Interface mutations in a minibinder against a bacterial SnoaL-like domain-containing protein

Target sequence: MQKNDNATQVINQMFKAFKTGNTSELLKTISEDSLWIYKGPEELPYTGEYKGKKGVESFITGISAYVEVLDFQIFKIVSDGETVFVSGLEKQRIKSNDKILEQKWVQIYTVKDGLITSMEEFADTAYALELFQSKAQHS

Starting binder sequence: SKLEKRLRSAEQSMDDLKDIIKFLEEKEENDDGDDEDIREVIFFLKQILKSYEKMREELEKKLQ

Backbone model:
Amino acid sequence: MQKNDNATQVINQMFKAFKTGNTSELLKTISEDSLWIYKGPEELPYTGEYKGKKGVESFITGISAYVEVLDFQIFKIVSDGETVFVSGLEKQRIKSNDKILEQKWVQIYTVKDGLITSMEEFADTAYALELFQSKAQHS
Amino acid sequence: SKLEKRLRSAEQSMDDLKDIIKFLEEKEENDDGDDEDIREVIFFLKQILKSYEKMREELEKKLQ
């Protein structure tokens, strides 16, 4: 009856947990066999595949080693059956050189049986890599 | 080579983006007029695709 509503509700629950830093609640929305993929060049430190709840936790917590998230906005959430498309914007300070990265992204989620089974993220990773590779100010 | 792996990865991501855009455009074409949110997601995806096209072109130049 509310399968589309349920998929969107799971995504909203996950984002609420993410925004409040509640990793335990976030992981409750993730299936044991989930696959999260961040698309991009290998030189970006967070590009890759992240399997299971441990993979998702590593992705989310591992990003803080490289960036400080300054802003995170969700613009649109569009569902089609078990698939949920999310558009948004993220603003980050790159810790290694203090450059500010602001980029739009799209995430595609699959939700089955009330759990996220996959996420795939697309963003302007060429621009991100240019900023990551920029020289920090030298003393 | 590392550049060749990056080029293949960029091309795969572009193919994925094109498939997603086509799927959403076909869904939009069903003429119900309530898919303004779908159009905005397509717009974001097309912007990202354009950035990937630029990256592919730059990688191809480096490989020549």

The site on the target, a SnoaL-like domain-containing protein, centred on strands bearing Phe85, Val106, Ile108 and Phe122, with charged residues including Lys39, Glu42, Glu43, Lys76 and Asp80 around them. The 64-residue binder met this surface with two helices. All structures and changes in binding were computed, not measured. Each trial mutated the working design, the best binder up to that point.

Trial 1 changed Asp37 to Ser and Glu40 to Asp in binder helix 2, where both had formed salt bridges with target Lys76. Predicted affinity was essentially unchanged, and the starting design was retained. Asp40 preserved its bridge while Ser37 merely rested against the lysine, suggesting that one acidic partner could suffice.

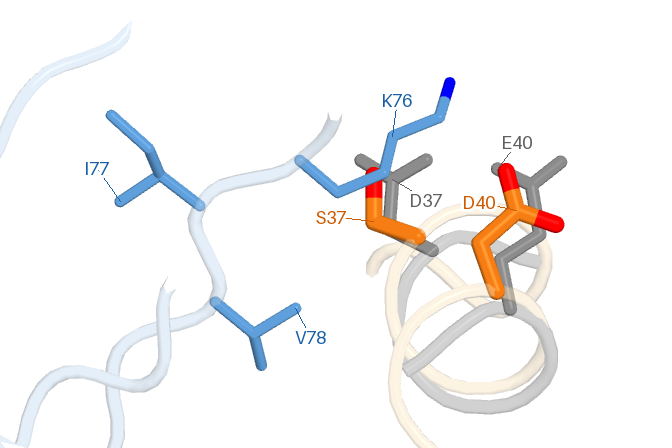
Asp37 to Ser and Glu40 to Asp near target Lys76, with old side chains gray, new ones orange and target residues blue. Each close-up shows one of several predicted models, with close polar atoms joined by dashes; the text follows the consensus of the predictions, so the two can differ.

Trial 2 changed Phe23 to Glu in helix 1 and Asp37 to Glu. Phe23 had lain against target Asp80 and Phe85, and Asp37 had paired with target Lys76. Predicted affinity decreased sharply. Glu23 placed a negative charge beside Asp80 and Glu37 lost the salt bridge, so both may have contributed.

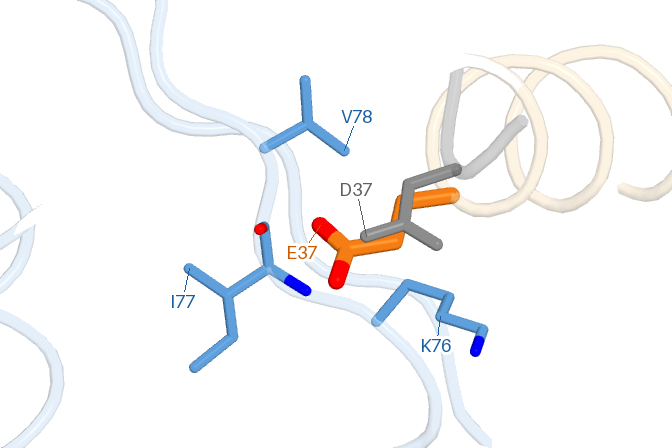
Asp37 to Glu beside target Lys76, Ile77 and Val78.

Trial 3 combined Lys5 to Arg with Phe23 to His, replacing a helix 1 lysine paired with target Glu42 and the ring against target Asp80 and Phe85. Predicted affinity increased, and this became the working design. Arg5 kept the salt bridge, and His23 hydrogen-bonded to Asp80. A polar ring plausibly suited that carboxylate better, although neither mutation was tested alone.

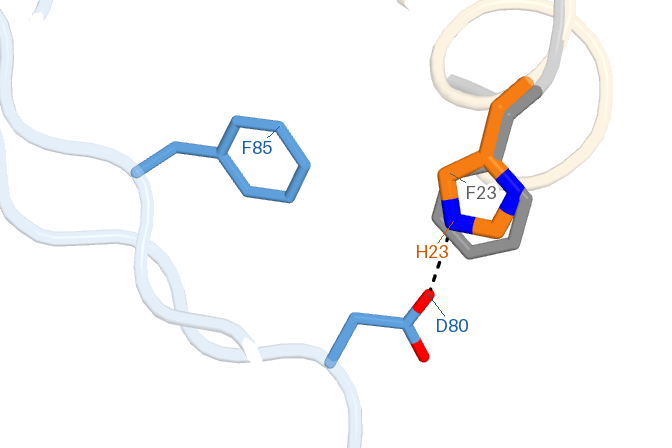
Phe23 to His beside target Asp80 and Phe85.

Trial 4 changed Arg6 to Phe in helix 1 and Tyr52 to Gly in helix 2. Arg6 had touched target Glu43, and Tyr52 had hydrogen-bonded to target Thr125. The pair was expected to hurt binding greatly. Phe6 met target Pro41 instead, and Gly52 made no lasting contact. The lost charge, the lost hydrogen bond and glycine's poor helix propensity were all possible causes.

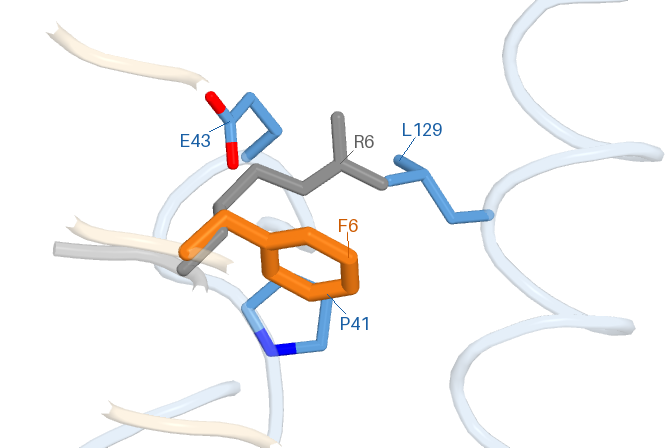
Arg6 to Phe near target Pro41, Glu43 and Leu129.

In trial 5, Leu24 to His altered a helix 1 contact with target Phe85, and Tyr52 to Asn replaced the partner of target Thr125. A large decrease in predicted affinity followed. His24 still touched Phe85, but probably matched its nonpolar ring less well. Asn52 bonded to the backbone of target Ala126 instead.

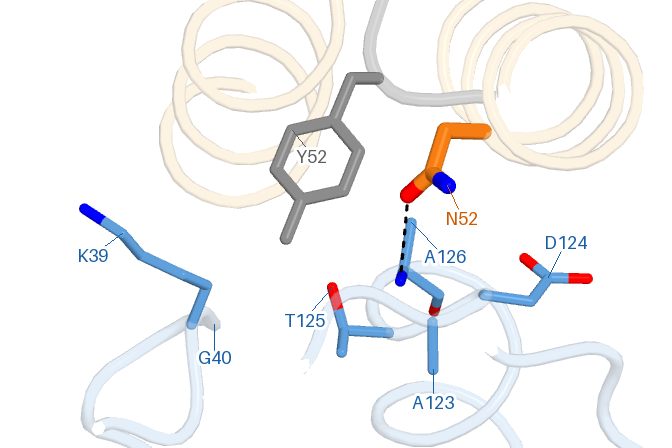
Tyr52 to Asn near target Asp124, Thr125 and Ala126.

Trial 6 changed Asp37 to Trp and Glu40 to Val, replacing both acids beside target Lys76. Predicted affinity fell steeply. Trp37 spread across target Lys76, Val78, Phe85 and Ser87, while Val40 had no stable partner. The binder shifted, and its Arg5 lost the bridge to target Glu42. The added bulk apparently could not compensate for the missing charge pairs.

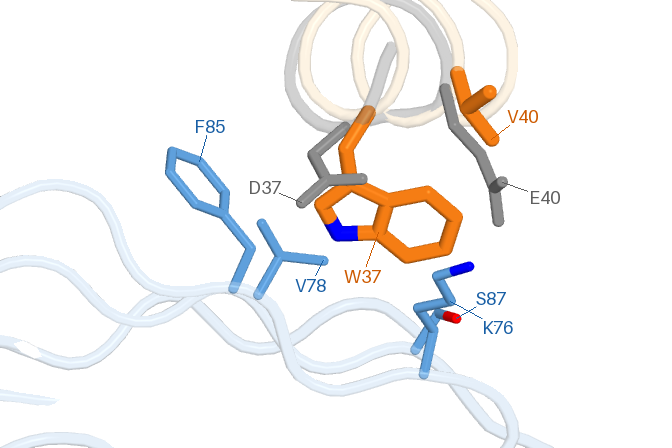
Asp37 to Trp and Glu40 to Val near target Lys76, Val78, Phe85 and Ser87, with the old binder laid onto the new pose.

Trial 7 introduced Arg6 to Trp and Glu40 to Arg, at positions touching target Glu43 and Lys76, respectively. These mutations were expected to hurt. Trp6 reached target Pro41, Ala126 and Leu129, but binder Ser51 and Tyr52 lost their hydrogen bonds. Those losses, and the positive Arg40 beside Lys76, may have outweighed the new packing.

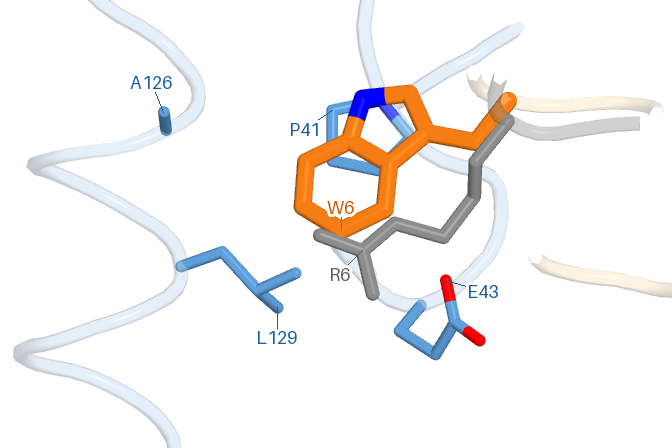
Arg6 to Trp among target Pro41, Glu43, Ala126 and Leu129.

Trial 8 changed Arg5 to Asn and Arg6 to Ile, where the arginines had met target Glu42 and Glu43. Predicted affinity decreased markedly. Ile6 still touched Glu43, but Asn5 lost contact with the target. This acidic loop seemed to favor positive partners.

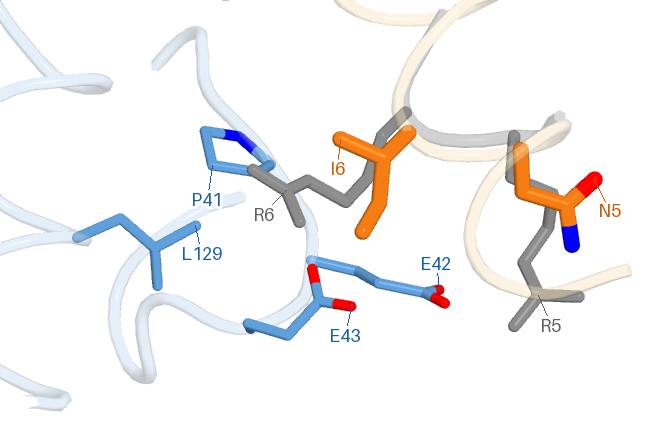
Arg5 to Asn and Arg6 to Ile near target Pro41, Glu42 and Glu43.

Trial 9 changed His23 to Arg and Lys27 to His, which had engaged target Asp80 through a hydrogen bond and a salt bridge, respectively. Predicted affinity held about level, and neither mutation was kept. Arg23 formed a salt bridge with Asp80 and hydrogen bonds to its backbone and to target Thr83, while His27 only touched Asp80. In effect, the charge pair appeared to have moved one helical turn.

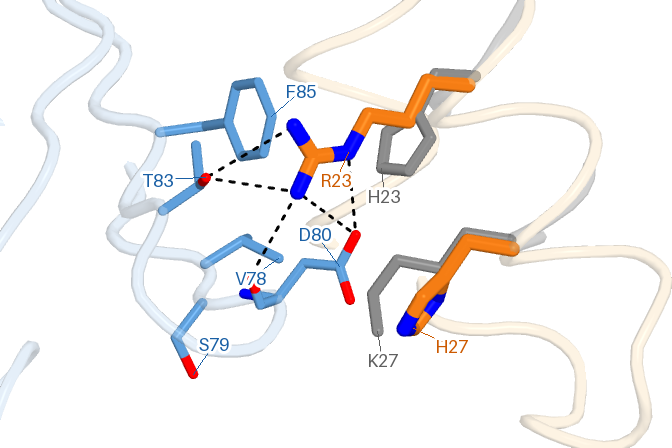
His23 to Arg and Lys27 to His around target Asp80 and Thr83.

Trial 10 changed Phe43 to Asp and Ile48 to Asp in helix 2. Phe43 had grazed target Lys104, whereas Ile48 had nestled against target Trp105, Phe122 and Ala123. The predicted loss of affinity was large. Asp43 made no persistent contact, and Asp48 remained against Phe122 and Ala123, where burying a charge was probably costly.

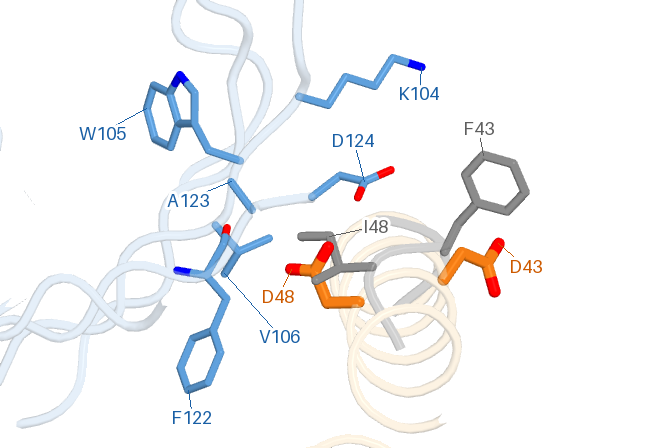
Phe43 to Asp and Ile48 to Asp near target Lys104, Trp105, Phe122 and Ala123.

Trial 11 paired Glu40 to Asp, beside target Lys76, with Ile48 to Val, against target Trp105, Phe122 and Ala123. Together they were expected to hurt considerably. Asp40 gained a salt bridge to Lys76, but Val48 reached only Ala123. Because Asp40 had been tolerated in trial 1, albeit with different neighbors, reduced packing at position 48 was the likelier cause.

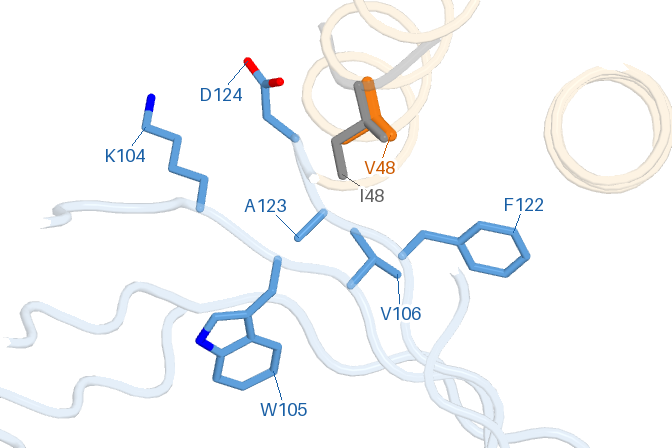
Ile48 to Val near target Trp105, Phe122 and Ala123.

Trial 12 changed Asp16 to Tyr and Lys27 to His in helix 1. Asp16 had paired with target Lys39 while lying against Phe122 and near Glu120, and Lys27 had paired with target Asp80. Predicted affinity decreased. Tyr16 hydrogen-bonded to Glu120 and His27 still touched Asp80, but the loss of both salt bridges probably counted for more.

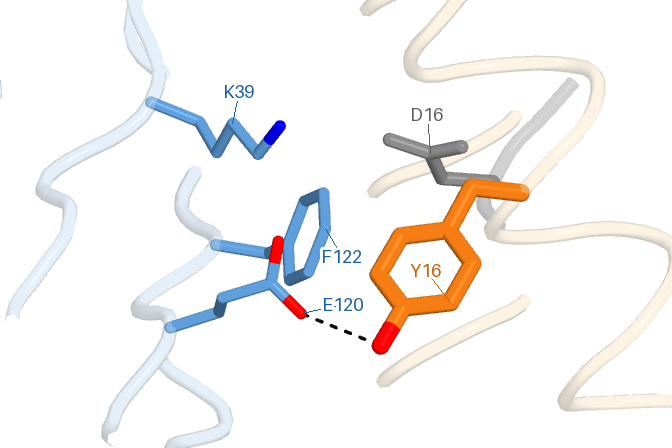
Asp16 to Tyr among target Lys39, Glu120 and Phe122.

Trial 13 introduced Ile38 to Val and Phe43 to Trp, at helix 2 positions that only brushed target Val78 and Lys104, respectively. Little change in binding was predicted, and the working design stood. Both new side chains made fuller contact with those partners, suggesting that extra packing there offered little.

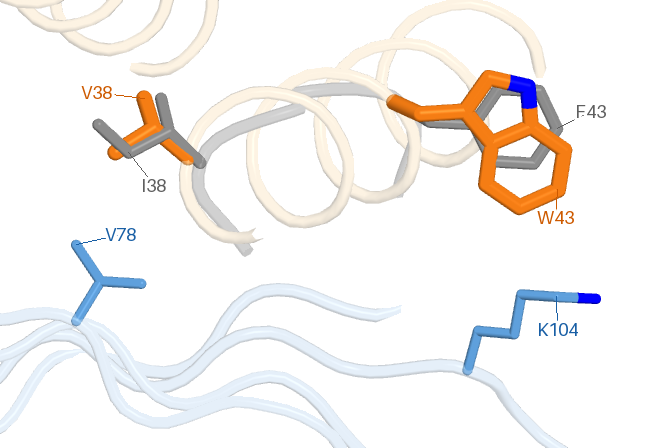
Ile38 to Val and Phe43 to Trp beside target Val78 and Lys104.

Trial 14 changed Leu24 to Val, against target Phe85, and Asp37 to Glu, at the salt bridge with target Lys76. Predicted affinity dropped substantially. Val24 still met Phe85, but Glu37 moved to target Val78, leaving binder Glu40 to bridge Lys76. Binder His23 also lost its bond to target Asp80, so the altered side-chain lengths may have disturbed the local fit.

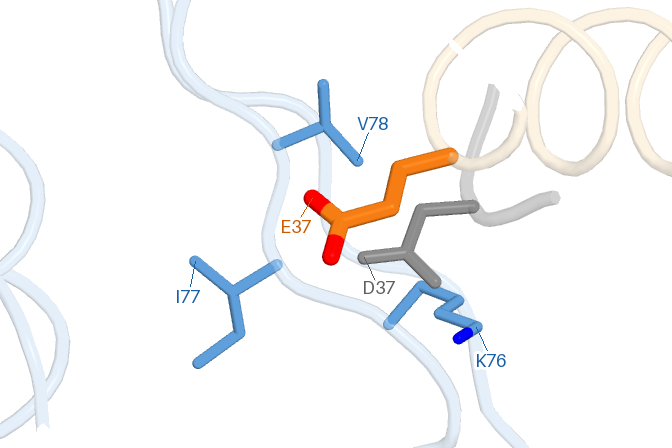
Asp37 to Glu near target Lys76 and Val78.

Trial 15 changed Phe44 to Leu and Tyr52 to Lys in helix 2. Phe44 had covered target Phe75, Ser87, Gly88, Lys104 and Val106, and Tyr52 had bonded to target Thr125. The pair was expected neither to help nor to hurt appreciably, and was not adopted. Leu44 still met Lys104 and Val106, and Lys52 kept the hydrogen bond, perhaps preserving what mattered most.

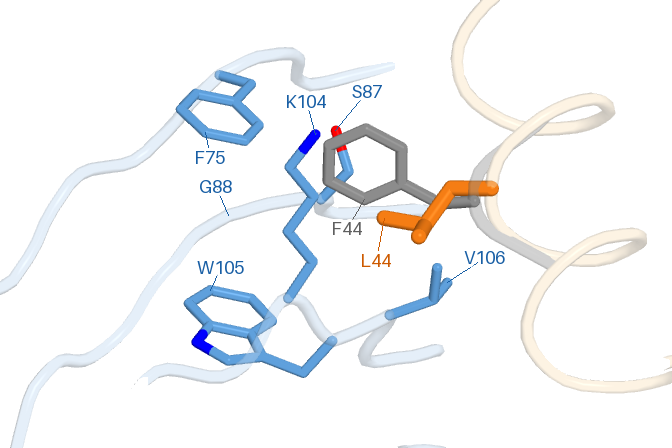
Phe44 to Leu near target Phe75, Ser87, Lys104 and Val106.

Trial 16 changed Ser13 to Phe in helix 1 and Ile48 to Phe. Ser13 had scarcely reached target Lys39 and Phe122, while Ile48 had contacted target Trp105, Phe122 and Ala123. Predicted affinity increased, and both mutations entered the working design. Phe13 lay against target Lys39, Gly40 and Phe122, and Phe48 added target Lys104, Val106 and Asp124 to the earlier contacts. The rings probably filled space around Phe122, although their separate contributions were unresolved.

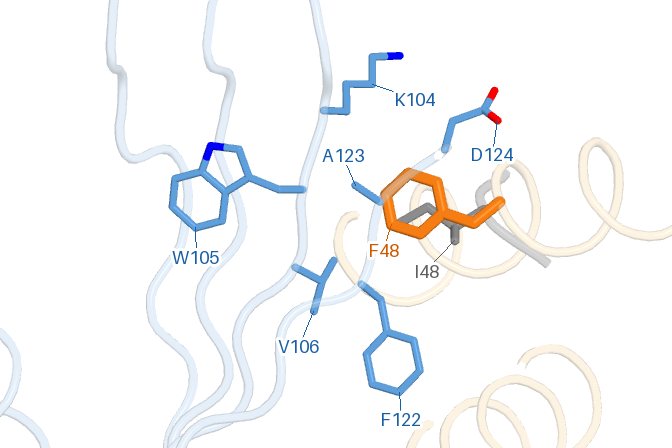
Ile48 to Phe among target Lys104, Trp105, Val106, Phe122, Ala123 and Asp124.

Trial 17 changed Phe13 to Tyr, against target Lys39, Gly40 and Phe122, and Tyr52 to Asn, where the tyrosine had bonded to target Thr125 and rested on it and Ala126. This combination was expected to hurt. Tyr13 lost Gly40 but bonded to the backbone of target Ala123, whereas Asn52 had no consistent contact, a plausible source of the decrease.

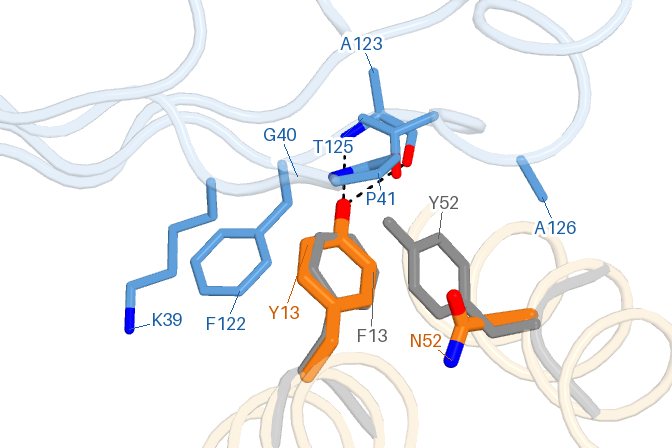
Phe13 to Tyr and Tyr52 to Asn near target Lys39, Phe122, Ala123 and Thr125.

The best design came from trial 16 and carried Lys5 to Arg, Ser13 to Phe, Phe23 to His and Ile48 to Phe. Its predicted affinity was far above that of the starting binder, and its interface was modelled with confidence.

Final binder sequence: SKLERRLRSAEQFMDDLKDIIKHLEEKEENDDGDDEDIREVIFFLKQFLKSYEKMREELEKKLQ

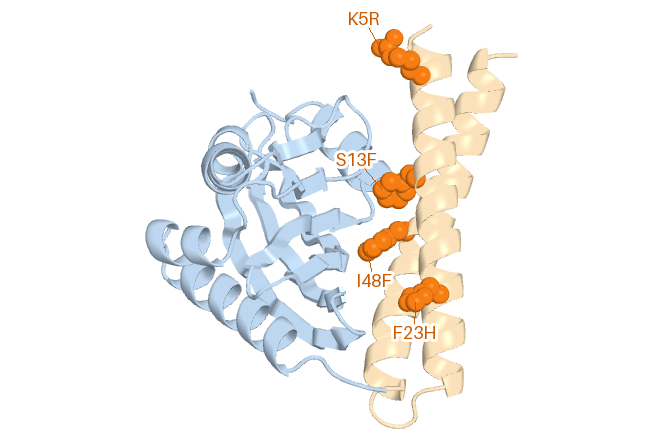
The final complex, with the target pale blue, the binder pale orange and side chains differing from the start as orange spheres.

Overall, the predictions favored a well-filled hydrophobic centre: binder Phe13 and Phe48 around target Phe122, supported by binder Leu17, Ile20 and Leu45, with Leu24 on target Phe85 and Phe or Leu at binder position 44. At the rim, they favored positive residues at binder positions 5 and 6 for target Glu42 and Glu43, Asp16 for target Lys39, and an acid at 37 or 40 for target Lys76. Target Asp80 was best served by a hydrogen-bond donor at 23 with a positive charge at 23 or 27, and target Thr125 by a long hydrogen-bonding side chain at 52. With the caveat that mutations came in pairs, the predictions argued against a smaller or charged residue at binder position 48, Glu at 23 or 37, His or Val at 24, Gly or Asn at 52, and trading the rim's charge pairs for bulk.